Binder design against an actinomycete ECF sigma subunit

The target was an RNA polymerase sigma subunit of the ECF family, from Actinomycetes. Its site was almost entirely helical, with aromatic and aliphatic surfaces lying among charged side chains.

Target sequence: MNGLRVVELSDGSLWERATAGDAEAFGELYDRHAQAVYSFLYRRTGSWSDAEDLTSTVFLHAWRRRADVVLDRDSALPWLLRAADYTARNEWRAKLRYRRAVAAAHVLVSNVRDHADEVAGRIDDDQRLQQAREAMKRLPKHEREIVELCIWAGLDQQAAAVALDVPLGTVKSRLSRARKHLRELDLLTTLESPA

Starting design, an 82-residue minibinder with two helices: GEEEEKEAIEAREKYILELADEILSLDEQIEEQKAKINKDPSPENFIELRRLKRRQLVAADELYDSMAELRRMRRRRRRRRQ

Folding the sequences together gives this model.
């Protein structure tokens, strides 16, 4: 019996097959990378539901643009994370926007607020994440970007260099400075713990 | 007449609440579709998610337009009653 070899294919091979319409190859790209995209978006938005929404949007965008994508060094992840960054900037508040519209409609028609319970639901689950997001704002922008890609998303430094369009040495120096700043701010819990 | 204006305003109010209910119903359908994608990440399931999200965007835009129209209708009614 021959097992399916899709999981053994490189991202480049999967992408070529997806471009030719192979849904199984697309499904493998999703299975392989969805958690990394989700984690990036979850840290960016602070919301499980938003991160899940945006992850799905990123992969829909990948499917629709599949013929236009050029992979660097046979990895789809830098492109997917760039798409995730774009999607988060343009769509990350979509659910809040719709909830605000619904609340405004009820206020306008009946002059009564009846959605307060729907707003309260996630604070305790996300306290560590919110503290990490606030800590990230204390980093210079370029250092924050590196932490988001290398630490939170788990990209290797070469892949982060591609995603940001900077030399590898720049990634290395920014990551080193970011780690130093996080230690000085006593924020080591926002990075992966060394063993 | 005046009664017709009141009925038109009430019909608009009802329509606004129906749009709000549709937006919330679409939230539920979107969550169901995301769960389906987790079990079967096929292109067809992503395309359906997009259809639901576009439907929600259209409903939200219409909701905003309908609220603006309701405000205009109420202003016109107030001016006539003065």
């Amino acid at each position: 019996m021959n097992g399916l070899r899709v999981v053994e294919l490189s991202d480049g091979s999967l992408w070529e097959r997806a471009t030719a319409g192979d849904a199984e190859a697309f499904g493998e790209l999703y299975d392989r990378h969805a958690q990394a995209v989700y984690s990036f978006l979850y840290r960016r938005t602070g919301s499980w539901s938003d991160a899940e929404d945006l992850t799905s949007t990123v992969f829909l965008h990948a499917w629709r643009r599949r013929a236009d994508v050029v992979l660097d060094r046979d990895s789809a992840l830098p492109w997917l994370l760039r798409a995730a960054d774009y999607t988060a900037r343009n769509e990350w508040r979509a659910k809040l926007r719709y909830r605000r519209a619904v609340a405004a409609a009820h206020v306008l028609v009946s002059n009564v607020r009846d959605h307060a319970d729907e707003v309260a639901g996630r604070i305790d689950d996300d306290q560590r994440l919110q503290q990490a997001r606030e800590a990230m704002k204390r980093l210079p922008k370029h250092e924050r970007e590196i932490v988001e890609l290398c630490i939170w998303a788990g990209l290797d430094q070469q892949a982060a260099a591609v995603a940001l369009d900077v030399p590898l040495g720049t990634v290395k120096s920014r990551l080193s400075r970011a780690r130093k700043h996080l230690r000085e701010l006593d924020l080591l819990t926002t990075l992966e713990s060394p063993a | 007449g005046e009664e017709e204006e009141k009925e038109a305003i009430e019909a608009r109010e009802k329509y606004i609440l129906e749009l709000a209910d549709e937006i919330l119903s679409l939230d539920e359908q979107i969550e169901e579709q995301k769960a389906k994608i987790n079990k079967d990440p096929s292109p067809e399931n992503f395309i359906e998610l997009r259809r639901l999200k576009r439907r929600q965007l259209v409903a939200a835009d219409e909701l905003y337009d309908s609220m603006a129209e309701l405000r205009r209708m109420r202003r016109r009614r107030r001016r006539r009653r003065q």

All structures were computed, and every effect on binding was a judgment drawn from a prediction model's scoring of the interface, with nothing measured. Each trial mutated the best design so far.

Trial 1. Lys34Ser/Phe46Leu changed a lysine in the binder's first helix, salt-bridged to target Glu52 and Asp53, and a ring in its second, nestled among target Phe26, Tyr30, Ser56, Phe59 and Leu60. The result was far inferior to the start by the score. The model could not place the binder reliably, perhaps because charge pairing and aromatic packing were lost together.

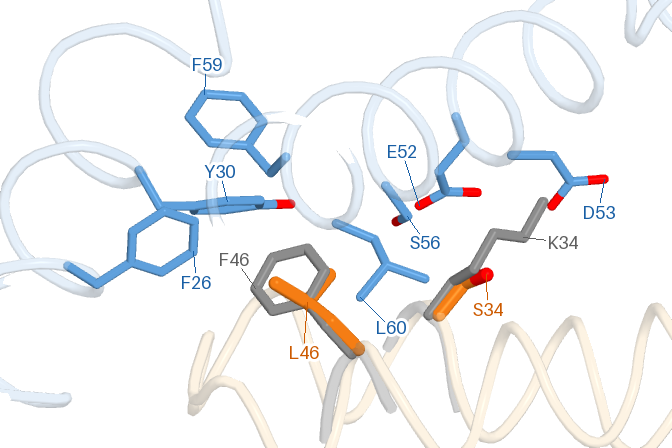
Lys34Ser/Phe46Leu near target Phe26, Tyr30, Glu52, Asp53 and Phe59, with old side chains gray, new ones orange and target residues blue. Throughout, dashed lines are the polar contacts of just the one model drawn; the text follows the consensus of the predictions, so the two can differ.

Trial 2. Lys53Phe/Asp61Phe replaced second-helix residues that had hydrogen-bonded to target Thr57 and paired with target Arg97, respectively. This design was superior by the score and was carried forward. The binder shifted, setting its Phe53 against target Glu52, Asp53 and Ser56, and its Phe61 among target Ala23, Phe26, Leu60 and Trp63. Binder Lys34, Ile37 and Phe46 gathered around target Trp48. Covering these nonpolar surfaces probably helped, though neither mutation was tested alone.

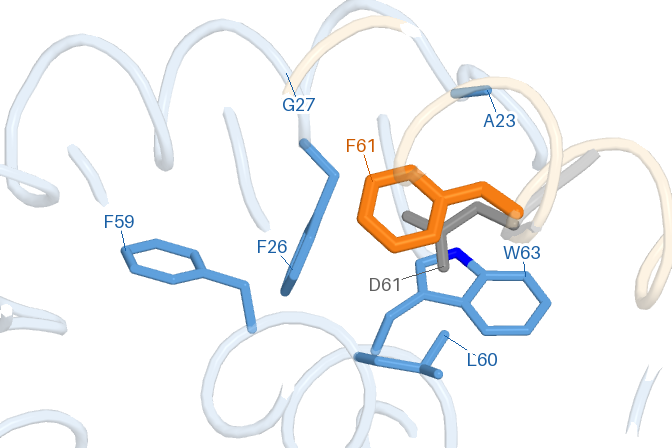
Asp61Phe near target Ala23, Phe26, Leu60 and Trp63, with the old binder overlaid on the new pose.

Trial 3. Arg50Met/Tyr64Trp altered an arginine that met target Gln35, Tyr38 and Glu52, and a tyrosine lying against target Trp63, Arg64 and Ala101. By the score it was far inferior to the best design so far. No dependable pose emerged. Methionine could supply neither the hydrogen bond to Gln35 nor the salt bridge to Glu52, a plausible cause.

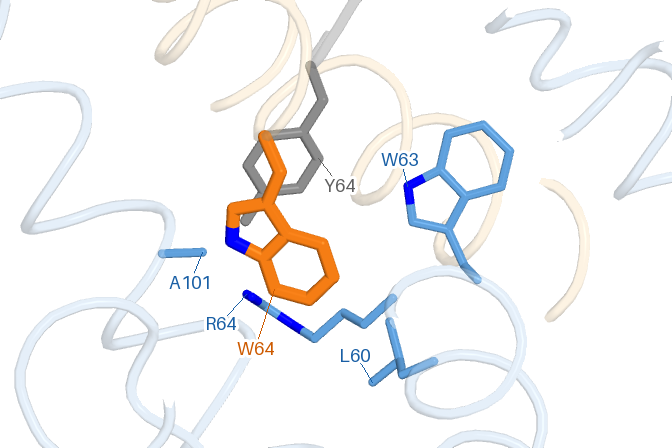
Tyr64Trp beside target Leu60, Trp63, Arg64 and Ala101.

Trial 4. Arg50Asp/Arg78Met reversed the charge facing target Glu52 and removed an arginine paired with target Asp114. The variant was far inferior by the score. Its placement was uncertain, and repulsion from Glu52 may have compounded the loss of both salt bridges.

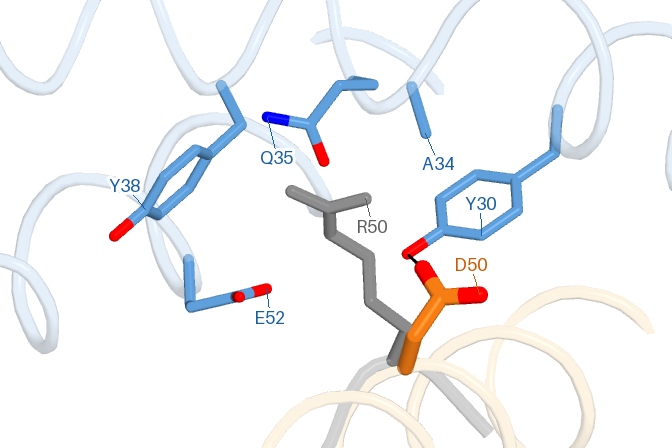
Arg50Asp beside target Tyr30, Gln35, Tyr38 and Glu52.

Trial 5. Ala68Pro changed a second-helix position with no consistent target contact. It proved superior by the score and was kept. The proline also stayed off the target, but binder Arg50 reached target Tyr30, and binder Phe61 gained contact with target Phe59 and a backbone hydrogen bond to Trp63. Binder Tyr64 lost that tryptophan. Proline usually disturbs helices, and here it may have adjusted how this one lay.

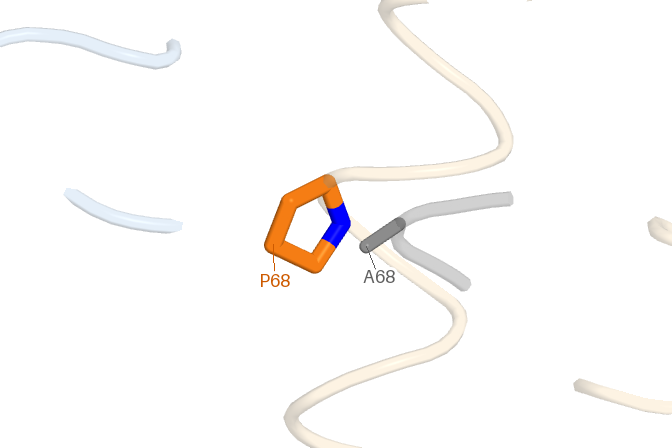
Ala68Pro, with no target residue near enough to draw.

Trial 6. Phe53Pro/Leu57Ala removed the ring over target Glu52, Asp53 and Ser56, and shortened a leucine touching target Tyr30, Ser56, Phe59 and Leu60. The score rated this far inferior. The proline retained only Glu52 and the alanine only Tyr30, while binder Arg50 lost its salt bridge. Reduced packing and a distorted helix in mid-interface were both likely contributors.

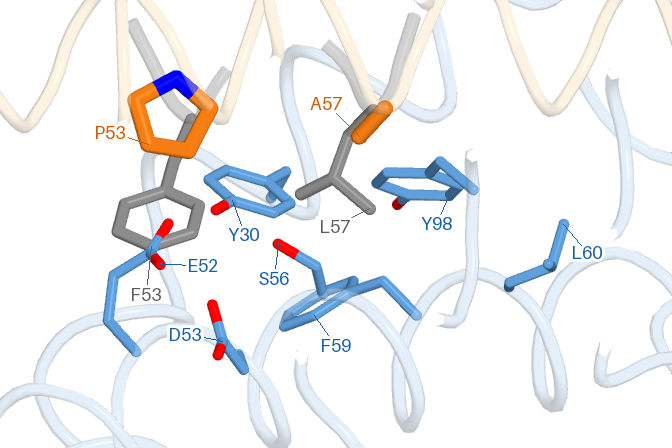
Phe53Pro/Leu57Ala near target Tyr30, Glu52, Ser56, Phe59 and Leu60.

Trial 7. Leu17Met exchanged a first-helix residue resting on target His106 and Val109. It was comparable by the score and was not adopted. Methionine kept both contacts, suggesting that either nonpolar chain suited this surface.

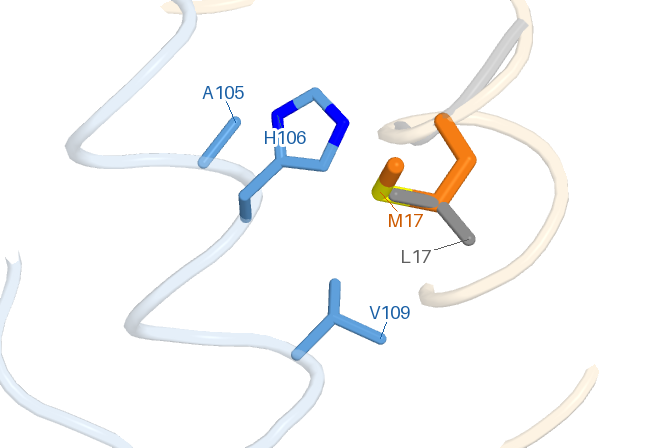
Leu17Met beside target Ala105, His106 and Val109.

Trial 8. Lys34Glu/Phe53Leu replaced a lysine that engaged target Trp48, Ser49 and Asp53 but sat near target Lys95, along with the ring over target Glu52, Asp53 and Ser56. The score was about level, and neither mutation was kept. Glutamate held only Trp48 and leucine only Glu52. Relief of repulsion from Lys95, and a new salt bridge between binder Glu31 and target Arg99, may have offset the losses.

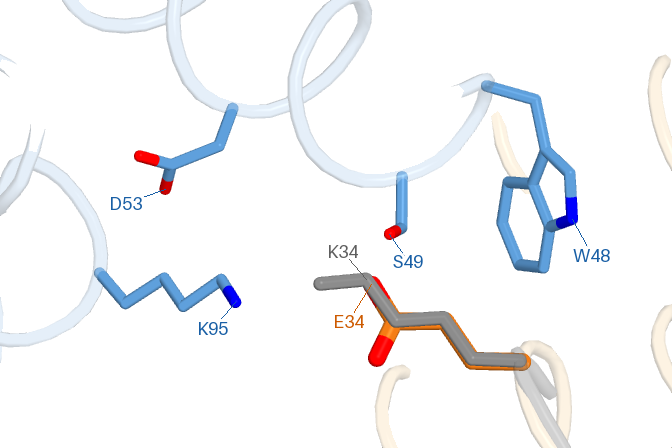
Lys34Glu near target Trp48, Ser49, Asp53 and Lys95.

Trial 9. Asn38Asp/Phe53Tyr changed an asparagine that grazed target Trp48 and added a hydroxyl to the ring over target Glu52, Asp53 and Ser56. This roughly matched the best design so far by the score and was set aside. The aspartate remained peripheral. The tyrosine hydrogen-bonded to target Asp53, perhaps merely replacing a bond to water.

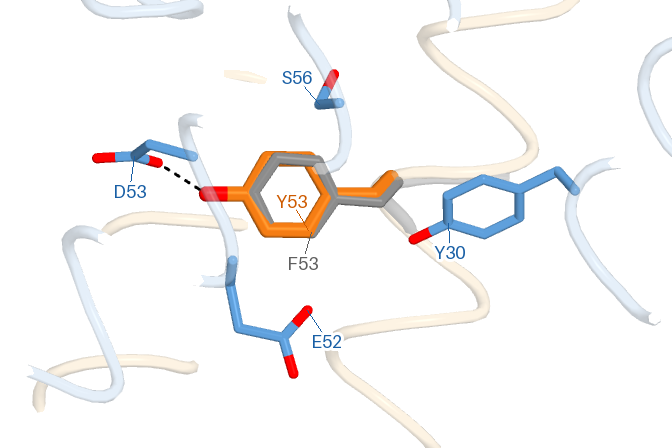
Phe53Tyr beside target Tyr30, Glu52, Asp53 and Ser56.

Trial 10. Ile23Val trimmed a first-helix side chain touching target Tyr98 and Val102. With the score essentially unchanged, isoleucine stayed. Valine reached both partners, so the extra carbon seemed dispensable, although binder Leu63 lost contact with target Ala105.

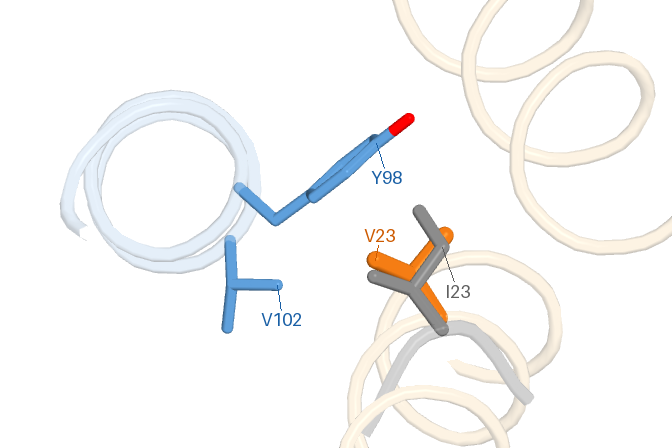
Ile23Val beside target Tyr98 and Val102.

Trial 11. Glu62Arg/Tyr64Leu replaced a glutamate beside target Ala23 and a tyrosine then lying against target Leu60, Arg64 and Ala101. The pair was superior by the score, and both were carried forward. The arginine kept Ala23 and formed a salt bridge with target Glu24, while the leucine settled against target Trp63 and Arg64. Better charge matching, a better nonpolar fit, or both could explain the gain.

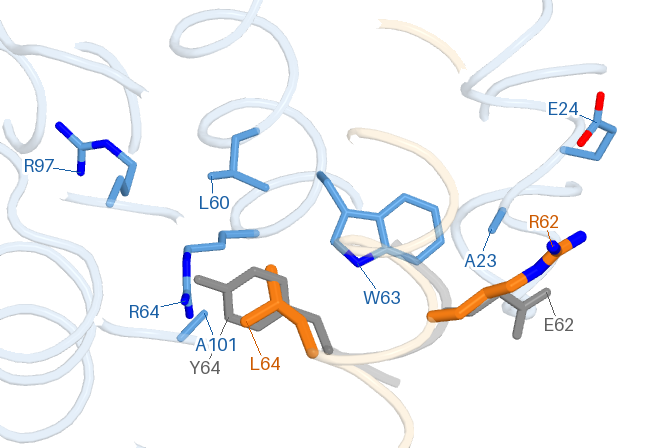
Glu62Arg/Tyr64Leu near target Ala23, Glu24, Trp63 and Arg64.

Trial 12. Phe61Val/Leu64Tyr shrank the residue lodged among target Ala23, Phe26, Phe59, Leu60 and Trp63, and restored tyrosine where leucine met target Trp63 and Arg64. It came out inferior by the score. Valine reached only Ala23 and Trp63 and lacked the backbone hydrogen bond, while tyrosine added target Ala101. The thinner contact at binder position 61, or the reversal at 64, may have been responsible.

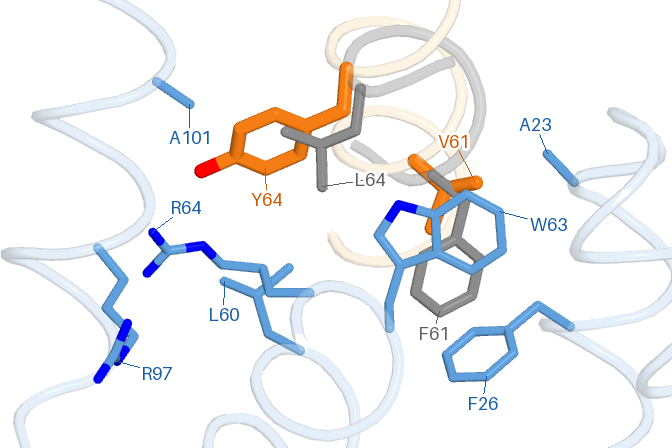
Phe61Val/Leu64Tyr near target Ala23, Phe26, Leu60, Trp63 and Arg64.

Trial 13. Phe61Ala/Leu64Trp changed the same two neighbors of target Trp63. The design was about equal by the score and was not retained. Alanine touched only Trp63 but preserved the backbone hydrogen bond, and tryptophan kept the leucine's partners. The ring at binder position 61 was therefore not indispensable. Alanine's preference for helices, or the tryptophan's broad surface, may have compensated.

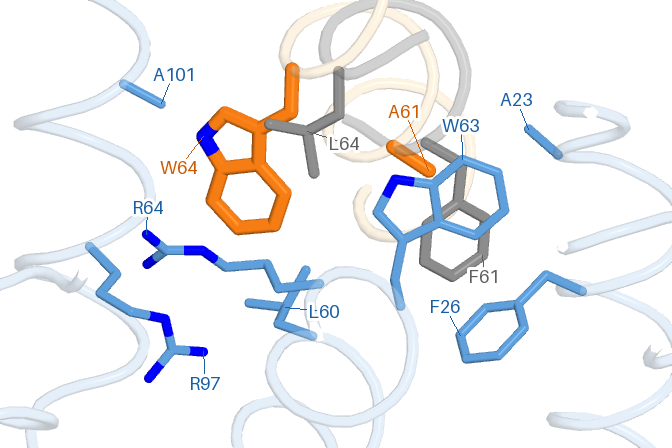
Phe61Ala/Leu64Trp near target Ala23, Phe26, Leu60, Trp63 and Arg64.

Trial 14. Arg12Glu reversed a first-helix charge that had no lasting target partner. The score hardly moved, and arginine remained. Glutamate found no partner either, consistent with a position outside the interface.

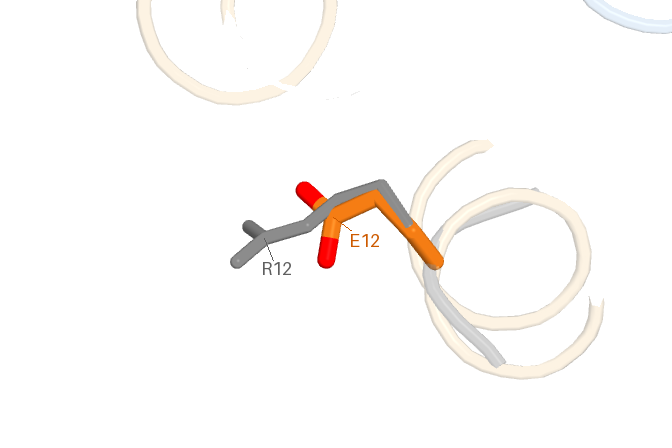
Arg12Glu, with no target residue within drawing distance.

Trial 15. Gln56Met/Leu57Phe changed a glutamine against target Tyr98 and the leucine among target Tyr30, Ser56, Phe59 and Leu60. The outcome was far inferior by the score. With no trustworthy pose, contacts could not explain it, though the larger ring may have crowded a space that suited leucine.

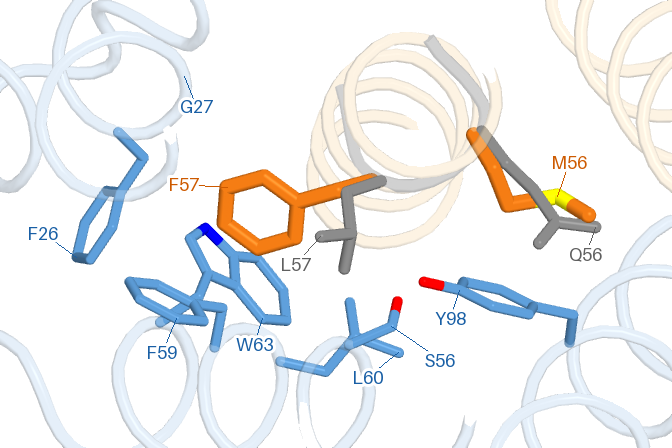
Gln56Met/Leu57Phe near target Phe26, Ser56, Phe59, Leu60 and Tyr98.

Trial 16. Phe46Tyr/Leu49Glu added polarity to two residues covering target Trp48, the leucine also touching target Glu52. By the score, this was far inferior. The tyrosine made no stable contact, the glutamate lay near the like-charged Glu52, and binder Lys34 and Ile37 also left Trp48. Repulsion and lost nonpolar cover probably broke up the cluster.

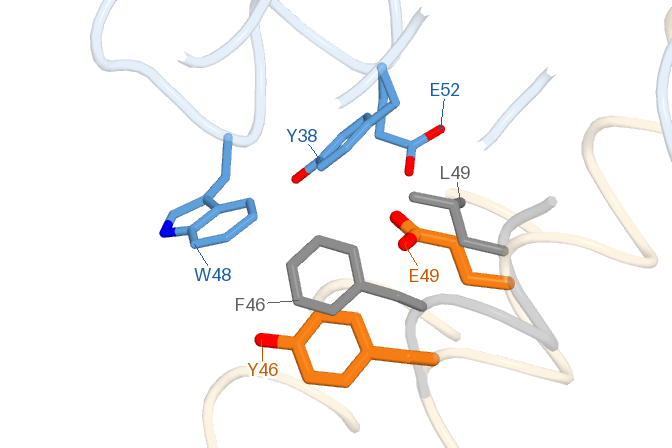
Phe46Tyr/Leu49Glu near target Tyr38, Trp48 and Glu52.

Trial 17. Asn38Asp/Phe53Tyr was tried again, now on a design whose asparagine skimmed target Trp48 and whose ring met target Glu52 and Ser56. It was again comparable by the score and was not kept. The aspartate stayed marginal, and the tyrosine added packing and a hydrogen bond with target Asp53, apparently worth little there.

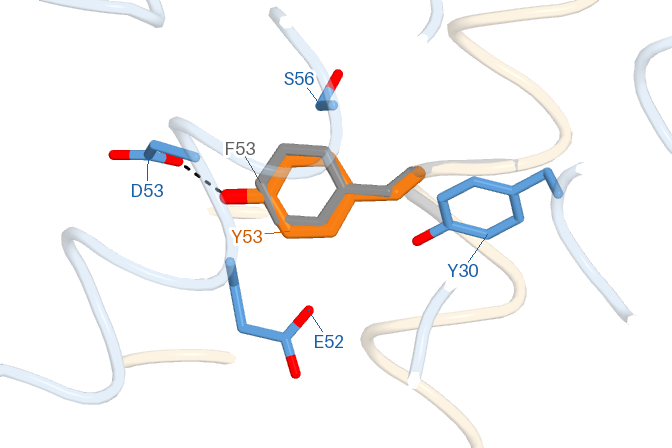
Phe53Tyr near target Tyr30, Glu52, Asp53 and Ser56.

The best design overall came from trial 11 and carried Lys53Phe/Asp61Phe/Glu62Arg/Tyr64Leu/Ala68Pro. It was far superior to the start by the score, with a confidently predicted interface.

Final sequence: GEEEEKEAIEAREKYILELADEILSLDEQIEEQKAKINKDPSPENFIELRRLFRRQLVAAFRLLDSMPELRRMRRRRRRRRQ

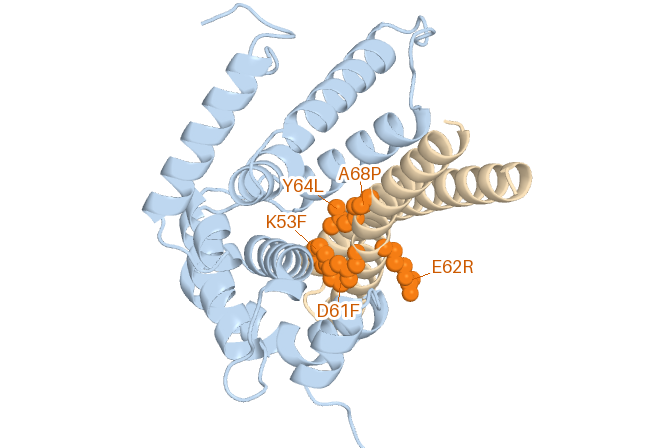
The final complex, with the target pale blue, the binder pale orange and side chains that differ from the start as orange spheres.

The predictions favored a binder whose second helix covered two nonpolar patches. Binder Phe46 and Leu49, helped by Lys34 and Ile37, surrounded target Trp48, while binder Leu57 and Phe61 lay over target Phe26, Tyr30, Phe59, Leu60 and Trp63. At binder positions 61 and 64, phenylalanine with leucine and alanine with tryptophan served about equally, and position 53 accepted phenylalanine, tyrosine or leucine in the combinations tried. Aliphatic residues from both helices covered the target stretch from Tyr98 to Val109, where conservative swaps at binder positions 17 and 23 made little difference.

The favored designs also met the target's acids with positive charges, pairing binder Arg50 with target Glu52 and binder Arg62 with target Glu24. Proline helped at binder position 68, outside the contact surface. The predictions argued against removing binder Arg50, resizing Leu57, adding polarity at 46 and 49, placing proline at 53, or combining Val61 with Tyr64, although each of these cautions rested on paired mutations.